Researcher: One phenylalanine on a helix of the target looks like the natural thing for a binder to grip. What is this protein, and what is already sitting on that ring?

Target, an ArsR/SmtB family transcription factor from Alphaproteobacteria, possibly a single domain of it: MLNEAEILTVLTALSQETRLRIVRTLVSAFPEGIPAGRLARSVGRSPPTLTFHLRVLEQAGLVQSRREAQSIIYTAMPERLTSLGTGLMEGCCGGRPEFCSPGEPERDIHTVASVRCGTEAGS
Starting binder, an 88-residue minibinder: HPGVTLEEFRRLLREMLETIRDGNKPSPLLYARVPDAIEELVEREAEELLRDLREIAEEVAGEASPERRREILDFYRLAEAFIRDEQQ

Predicted complex (target, then binder):
């Protein structure tokens, strides 16, 4: 569960157009991720601009990187986004979530591969 | 209303670099505010941003151990490249 400082951190990291676009792009490519060069082209930003924004997102726990051969691959961390939603909804309607959401697809919010995944690559 | 000012950028940058000099990790919020300040100022203030970046980085690096100096210079190069890219 994210505390209030962590919630503020994540919201601040997402409160910028390029960073939001990066996160949405990486979520759609989960779990494989995207090489840094391809990500720059997909988002429409130069490598220095992309690098600085990715550093912000990494510090907020929204993305991570790994080296594969001579490439750096960035992947989303969807559990961080789920935790943000859970944290924001804590105490919803005085602790009565039935008042806050008419449809409640809660059972799938923790498994990104099966929840509204736009990049399901089979299976 | 003007949002972020050059004075605010200088305060954020100094806090960032002094944290690095002291061997600590800047907070995630600070990491976000520096590039955001640059983006807000660069259209009209790019030369001033580059000057302030250089001056503050040199000052703080001069007070740092060799390994912290290297980290400050790495951040400086990233920030300089970012400013020049945003000028385009």
């Amino acid at each position: 569960m994210l505390n209030e400082a962590e919630i503020l951190t994540v919201l601040t990291a997402l409160s910028q157009e390029t960073r939001l676009r990066i996160v949405r792009t990486l979520v759609s490519a989960f779990p494989e991720g995207i090489p840094a060069g391809r990500l720059a082209r997909s988002v429409g930003r130069s490598p220095p601009t992309l690098t600085f924004h990715l550093r912000v997102l990494e510090q907020a726990g929204l993305v991570q990187s790994r080296r594969e051969a001579q490439s750096i691959i960035y992947t989303a961390m969807p559990e961080r986004l789920t935790s943000l939603g859970t944290g924001l909804m804590e105490g919803c309607c005085g602790g009565r979530p039935e008042f806050c959401s008419p449809g409640e697809p809660e059972r799938d919010i923790h498994t990104v591969a099966s929840v509204r995944c736009g990049t399901e690559a089979g299976s | 209303h003007p949002g972020v000012t050059l004075e605010e950028f200088r305060r954020l940058l100094r806090e960032m670099l002094e944290t690095i000099r002291d061997g600590n990790k800047p907070s995630p919020l600070l990491y976000a505010r520096v590039p955001d300040a640059i983006e807000e100022l660069v259209e009209r203030e790019a030369e001033e941003l580059l000057r302030d970046l250089r001056e503050i980085a040199e000052e703080v690096a001069g007070e740092a151990s060799p390994e912290r100096r290297r980290e400050i210079l790495d951040f400086y190069r990233l920030a300089e490249a970012f400013i020049r890219d945003e000028q385009q």

Modeller: The ring is the target's F52, and four residues of the starting binder pack on it: P35 from helix 2, and F75, L78 and F82 from helix 3. Around it the target offers mostly small polar or greasy surface, with L8, T9 and T12 at one end, P48, T49 and T51 at the other, and arginines R19, R45 and R55 at the edges. Proteins of this family typically regulate genes by binding DNA. The structures are computed, and so is every effect on binding discussed here: it comes from scoring modelled interfaces, not from an experiment.

Researcher: Start at the edge, in the loop before helix 2. What does the mutation K25R do?

Modeller: K25 has no steady contact with the target to begin with. The modelled interface stays level, so the starting design remains the best design so far. R25 only grazes the target's Q59. Both side chains are long and positively charged, which probably explains why so little changes.

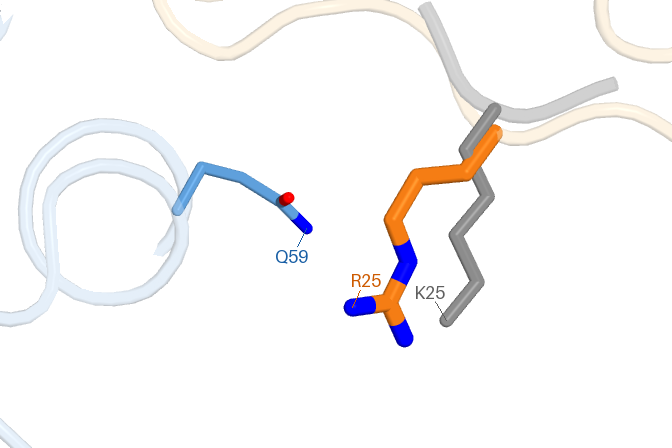
K25R beside the target's Q59, with the old side chain in gray, the new one in orange and the target in blue. In every panel, a dashed line is a polar contact in that particular model; the text counts only contacts that most of the models share.

Researcher: Next, E39L on helix 2. E39 hydrogen-bonds to the target's Q16 and H53, so this mutation trades polar contacts for a greasy side chain.

Modeller: The modelled interface neither gains nor loses noticeably, and E39 stays. L39 packs against Q16 instead, and the binder's L78 picks up a contact with the target's R55. Plausibly, the new packing roughly pays for the lost hydrogen bonds.

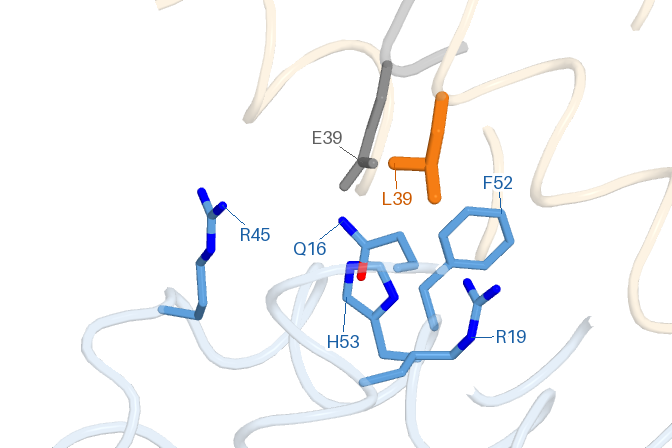
E39L, drawn with the target's Q16, R19, R45, F52 and H53.

Researcher: Now three mutations together: L29I+E39R+F82N. L29 packs on the target's L8 and T12, E39 makes those two hydrogen bonds, and F82 packs on T49 and F52.

Modeller: The modelled interface deteriorates severely, and none of the three is kept. The binder is no longer placed reliably, so there are no new contacts to read. Swapping an aromatic ring for polar asparagine beside F52 is a likely contributor, but the step cannot separate the three.

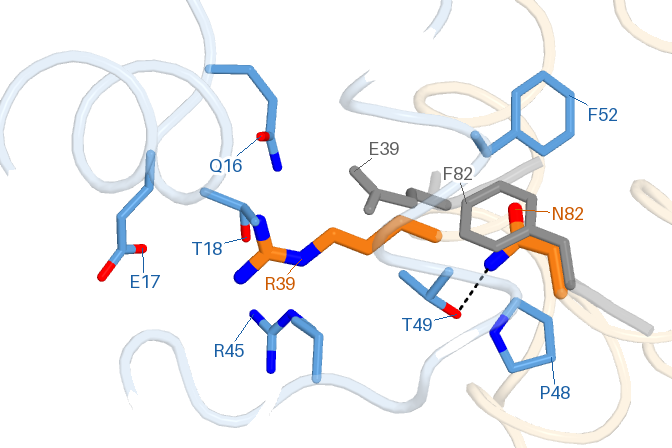
F82N and E39R, with the target's Q16, E17, T18, R45, P48, T49 and F52.

Researcher: Then a single mutation in the middle of helix 3, L78K. L78 packs on the target's T51 and F52.

Modeller: Again a severe loss in the modelled interface, this time from one mutation, and L78 is retained. The model gives no trustworthy position for K78. The likely reason is charge: lysine puts a positive group where an uncharged side chain was resting against an aromatic ring.

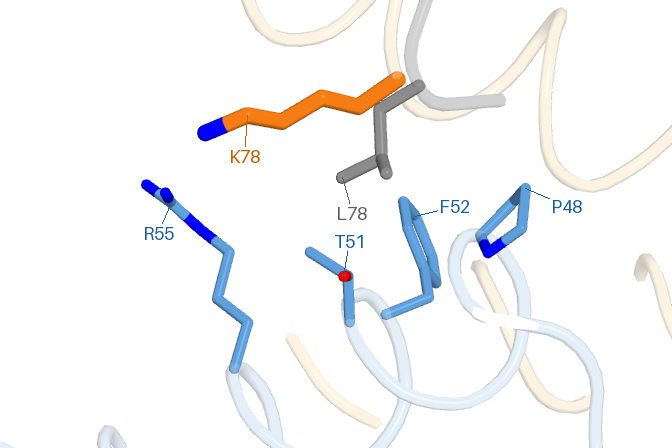
L78K, with the target's P48, T51, F52 and R55.

Researcher: What about two conservative-looking changes on the same helix, F75L+E86D? F75 packs on F52, while E86 forms a salt bridge with the target's R45 and a hydrogen bond to T49.

Modeller: Conservative or not, the pair makes the modelled interface far worse, and both original residues stay. Without a dependable pose, the new contacts are unknown. Leucine lacks the aromatic ring and aspartate is shorter than glutamate, so either could plausibly matter; nothing here says which does.

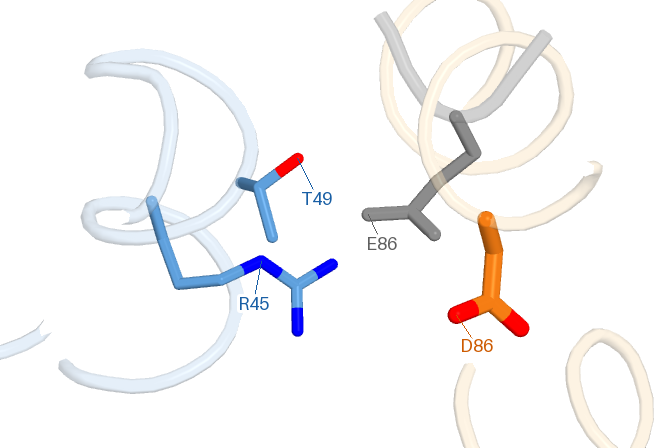
E86D, with the target's R45 and T49.

Researcher: Back to helix 2, with Y31A+V34Y+P35M. What do the old residues do there?

Modeller: Y31 packs on the target's R55 and Q59, P35 packs on F52, and V34 just brushes F52. With all three replaced, the modelled interface collapses, and the best design so far is unchanged. No reliable contacts remain to compare. Alanine is much smaller than tyrosine, so lost packing at R55 and Q59 is a reasonable suspicion, though the other two mutations may share the blame.

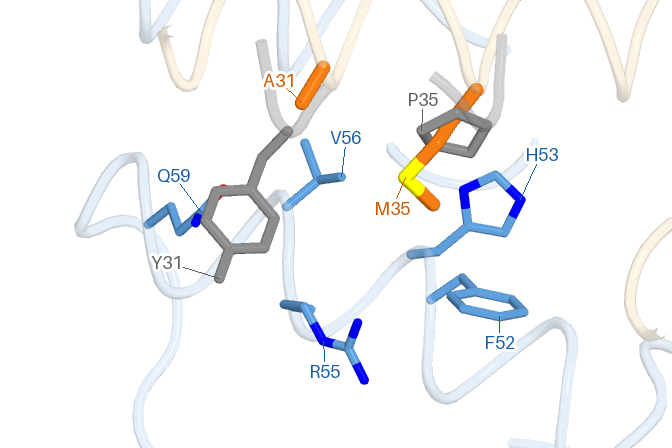
P35M and Y31A, with the target's F52, H53, R55, V56 and Q59.

Researcher: L29 sits on the target's L8 and T12. Suppose it becomes the largest side chain available, L29W?

Modeller: The modelled interface deteriorates plainly, though the binder is still placed, and L29 stays. W29 keeps T12 but loses L8, while L78 gains a contact with R55. Tryptophan is probably too bulky to settle where leucine fits.

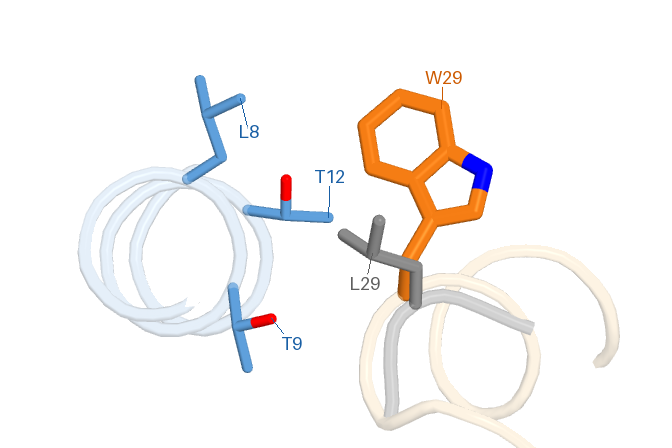
L29W, with the target's L8, T9 and T12.

Researcher: Another triple on helix 3: F75S+A81V+E86Y. Here F75 packs on F52, A81 on the target's P48, and E86 holds R45 and T49.

Modeller: This too costs the modelled interface heavily, and nothing is carried forward. The pose is too uncertain to show what the new residues touch. Serine is small and polar where a large aromatic had been, and tyrosine lacks glutamate's negative charge; both may hurt, but their shares are unknown.

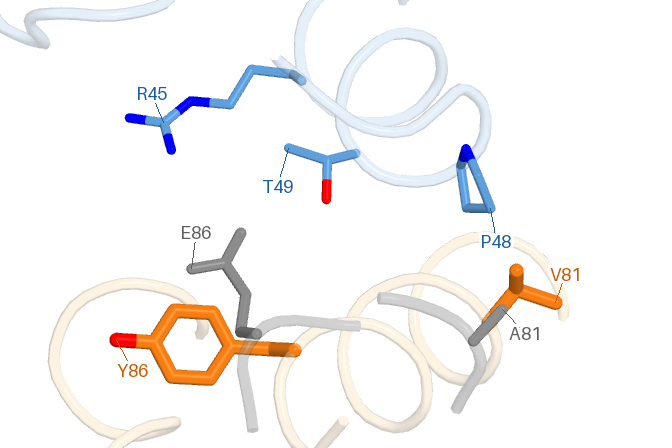
E86Y and A81V, with the target's R45, P48 and T49.

Researcher: Try L29I+P35G on helix 2. That reshapes the L8 and T12 contact and removes a proline that packs on F52.

Modeller: The modelled interface improves, and both mutations go into the best design so far. I29 packs on L8, T9 and T12, one residue more than before. G35 hardly reaches F52, while the binder's D85 now packs on P48. Isoleucine is as greasy as leucine but differently shaped, which may suit this patch; the gain still belongs to the pair.

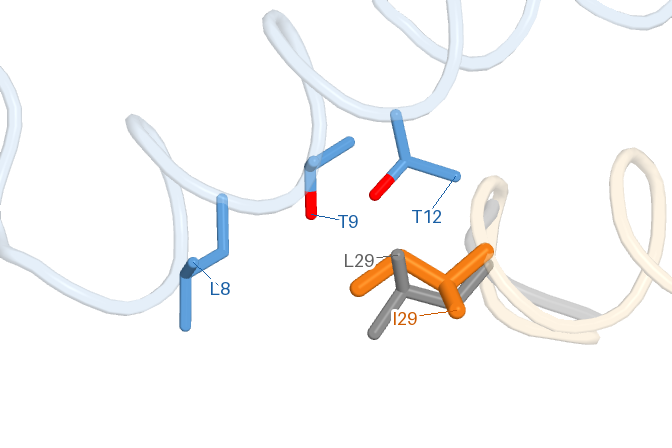
L29I, with the target's L8, T9 and T12.

Researcher: On that new background, A79L+F82L. A79 only skims F52, and F82 packs on T49 and F52.

Modeller: The modelled interface gets worse, and neither mutation is kept. Yet L79 packs on F52, and L82 still packs on both T49 and F52, so the contact list does not explain the loss. Extra bulk at 79 is one possible cause, and the missing ring at 82 another.

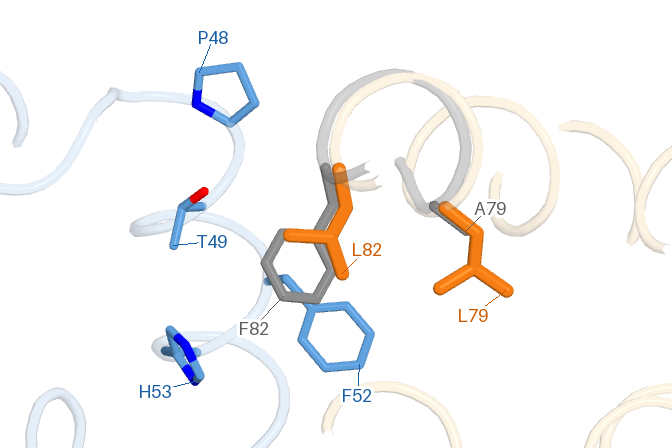
F82L and A79L, with the target's P48, T49, F52 and H53.

Researcher: Y31P+A79I+E86Y next. In the current best, Y31 packs on R55, V56 and Q59, A79 skims F52, and E86 hydrogen-bonds to T49.

Modeller: The modelled interface deteriorates drastically, so all three revert. P31 touches its surroundings only lightly, and Y86 has no steady contact. I79 does pack on F52, but F75 shifts from F52 to R55, E39 loses H53 and D85 loses P48. Proline lacks tyrosine's ring, a likely part of the damage, though three mutations are mixed here.

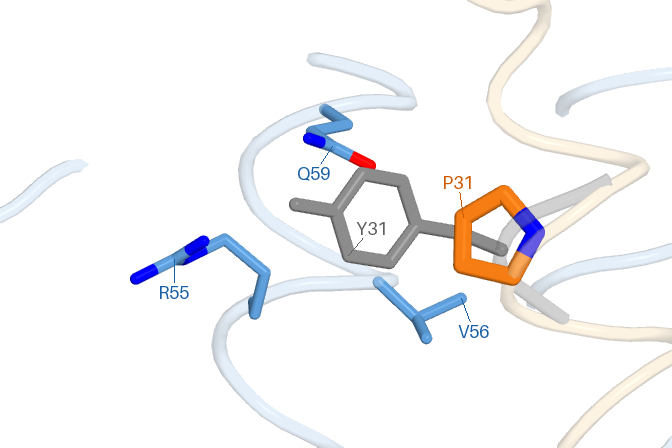
Y31P, with the target's R55, V56 and Q59.

Researcher: A32 is small and makes only light contact with the target's T12, R19 and V56. Is there room for more, as in A32M?

Modeller: Apparently not: the modelled interface is far poorer, and A32 stays. M32 does pack on T12, but D36 loses its salt bridge with R19 and E39 its hydrogen bond to Q16. The longer side chain probably pushes neighbouring contacts apart.

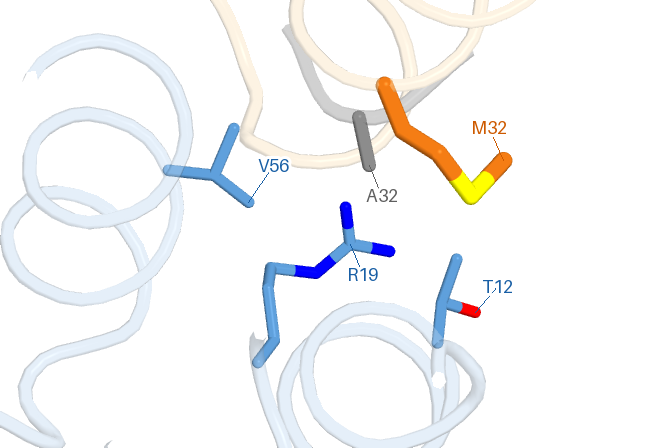
A32M, with the target's T12, R19 and V56.

Researcher: Now three positions with no steady target contact: L12M+M16L on helix 1 and V60L on helix 2. Can they matter?

Modeller: In the predictions they do. The modelled interface improves, and all three join the best design so far. None of them touches the target afterwards either, and A81 even loses its packing on P48. Direct contacts therefore give no explanation; better packing within the binder is possible, but it is a guess.

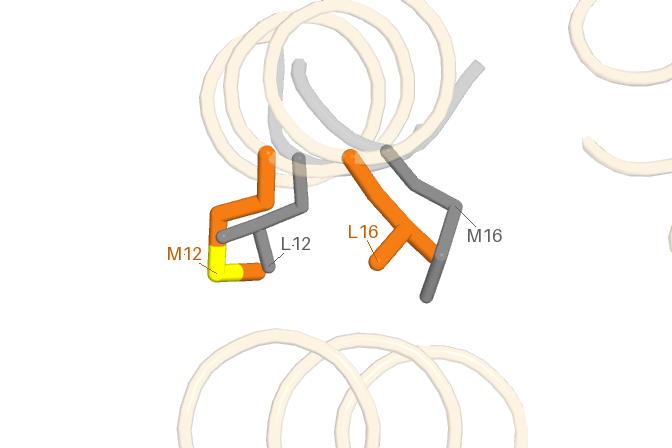
L12M and M16L on helix 1, with no target residue close enough to draw.

Researcher: M12R+Y31R+A81G, then. M12 is still away from the target, Y31 packs on R55, V56 and Q59, and A81 barely meets P48.

Modeller: The modelled interface suffers a large loss, and the three are dropped. R31 still packs on R55 and V56 but loses Q59, and it sets a positive charge close to the target's own positive R55. That repulsion is the likeliest single reason, without being isolated. R12 makes no contact, and G81 touches P48 as faintly as alanine did.

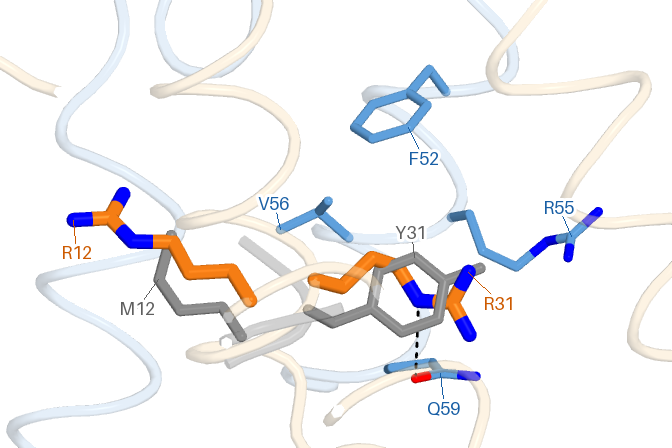
Y31R and M12R, with the target's F52, R55, V56 and Q59.

Researcher: F82 alone this time, F82A. It packs on T49 and F52, so the mutation removes a whole ring.

Modeller: The modelled interface holds about even, and F82 remains. A82 packs on P48, joined there by L78 and A81, while A32 gains V56. Against that, D85 loses its hydrogen bonds to S46 and T49. The smaller side chain may let neighbours close in, offsetting what is lost.

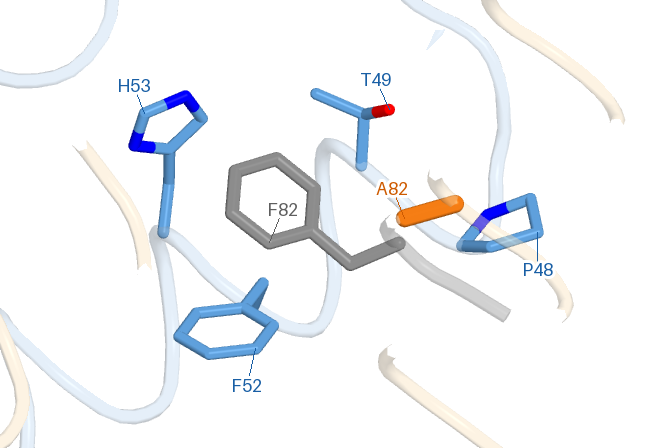
F82A, with the target's P48, T49, F52 and H53.

Researcher: And E39L again, now on the improved background? E39 still hydrogen-bonds to Q16 and H53.

Modeller: This time the modelled interface improves, and L39 is carried forward. It packs on Q16, just as it did in the original background, so the contact itself does not say why the result differs. Uncharged leucine seems at least as acceptable here as glutamate, and the surrounding mutations probably tip the balance.

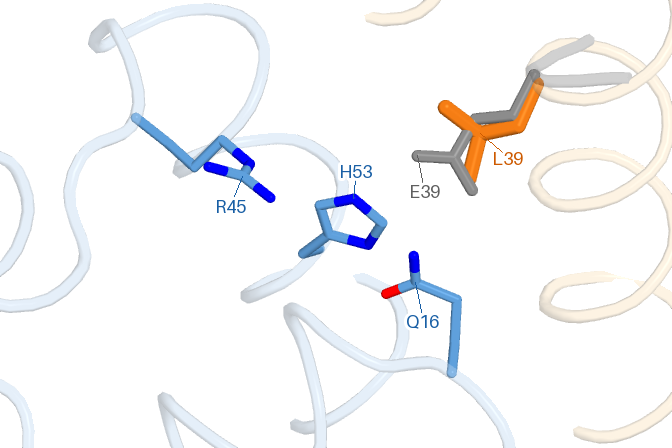
E39L, with the target's Q16, R45 and H53.

Researcher: So which design ends up on top?

Modeller: The one that combines L12M, M16L, L29I, P35G, E39L and V60L. Its modelled interface is far better than the starting design's, and the pose is confident. Whether it binds in reality is unknown.

Final design: HPGVTLEEFRRMLRELLETIRDGNKPSPILYARVGDAILELVEREAEELLRDLREIAEELAGEASPERRREILDFYRLAEAFIRDEQQ

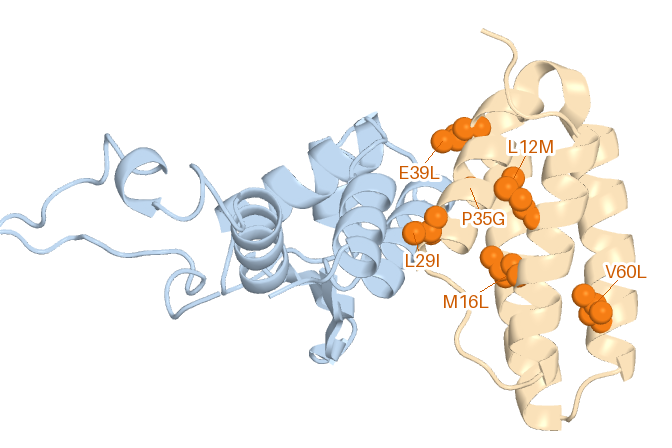
The whole final complex, target in pale blue and binder in pale orange, with the side chains that differ from the start as orange spheres.

Researcher: What does this target want from a binder, then?

Modeller: Around F52, the predictions favour greasy side chains from helix 3. Position 78 is the clearest case: leucine serves, and lysine alone is ruinous. F75 also packs on F52, and replacing it always coincides with a large loss, but only ever alongside a change at E86. F82 is less critical than it looks, since alanine does about as well.

On helix 2, position 29 favours a mid-sized greasy residue for L8, T9 and T12; isoleucine is in the best design, and tryptophan is too much. Position 32 should stay small. Position 31 appears to want tyrosine against R55, V56 and Q59, as alanine, proline and arginine all accompany large losses, though never alone. Position 39 accepts leucine against Q16, with a benefit that depends on the background. Glycine at 35 is tolerated alongside I29.

At the edges, acidic side chains suit the target's arginines: in the final model D36 pairs with R19 and D74 with R55, while D85 and E86 hydrogen-bond to T49. Avoid placing positive charge beside R55 or F52, and avoid adding bulk at 32. Finally, look beyond the contact surface, because the changes at 12, 16 and 60 improve the prediction together without touching the target.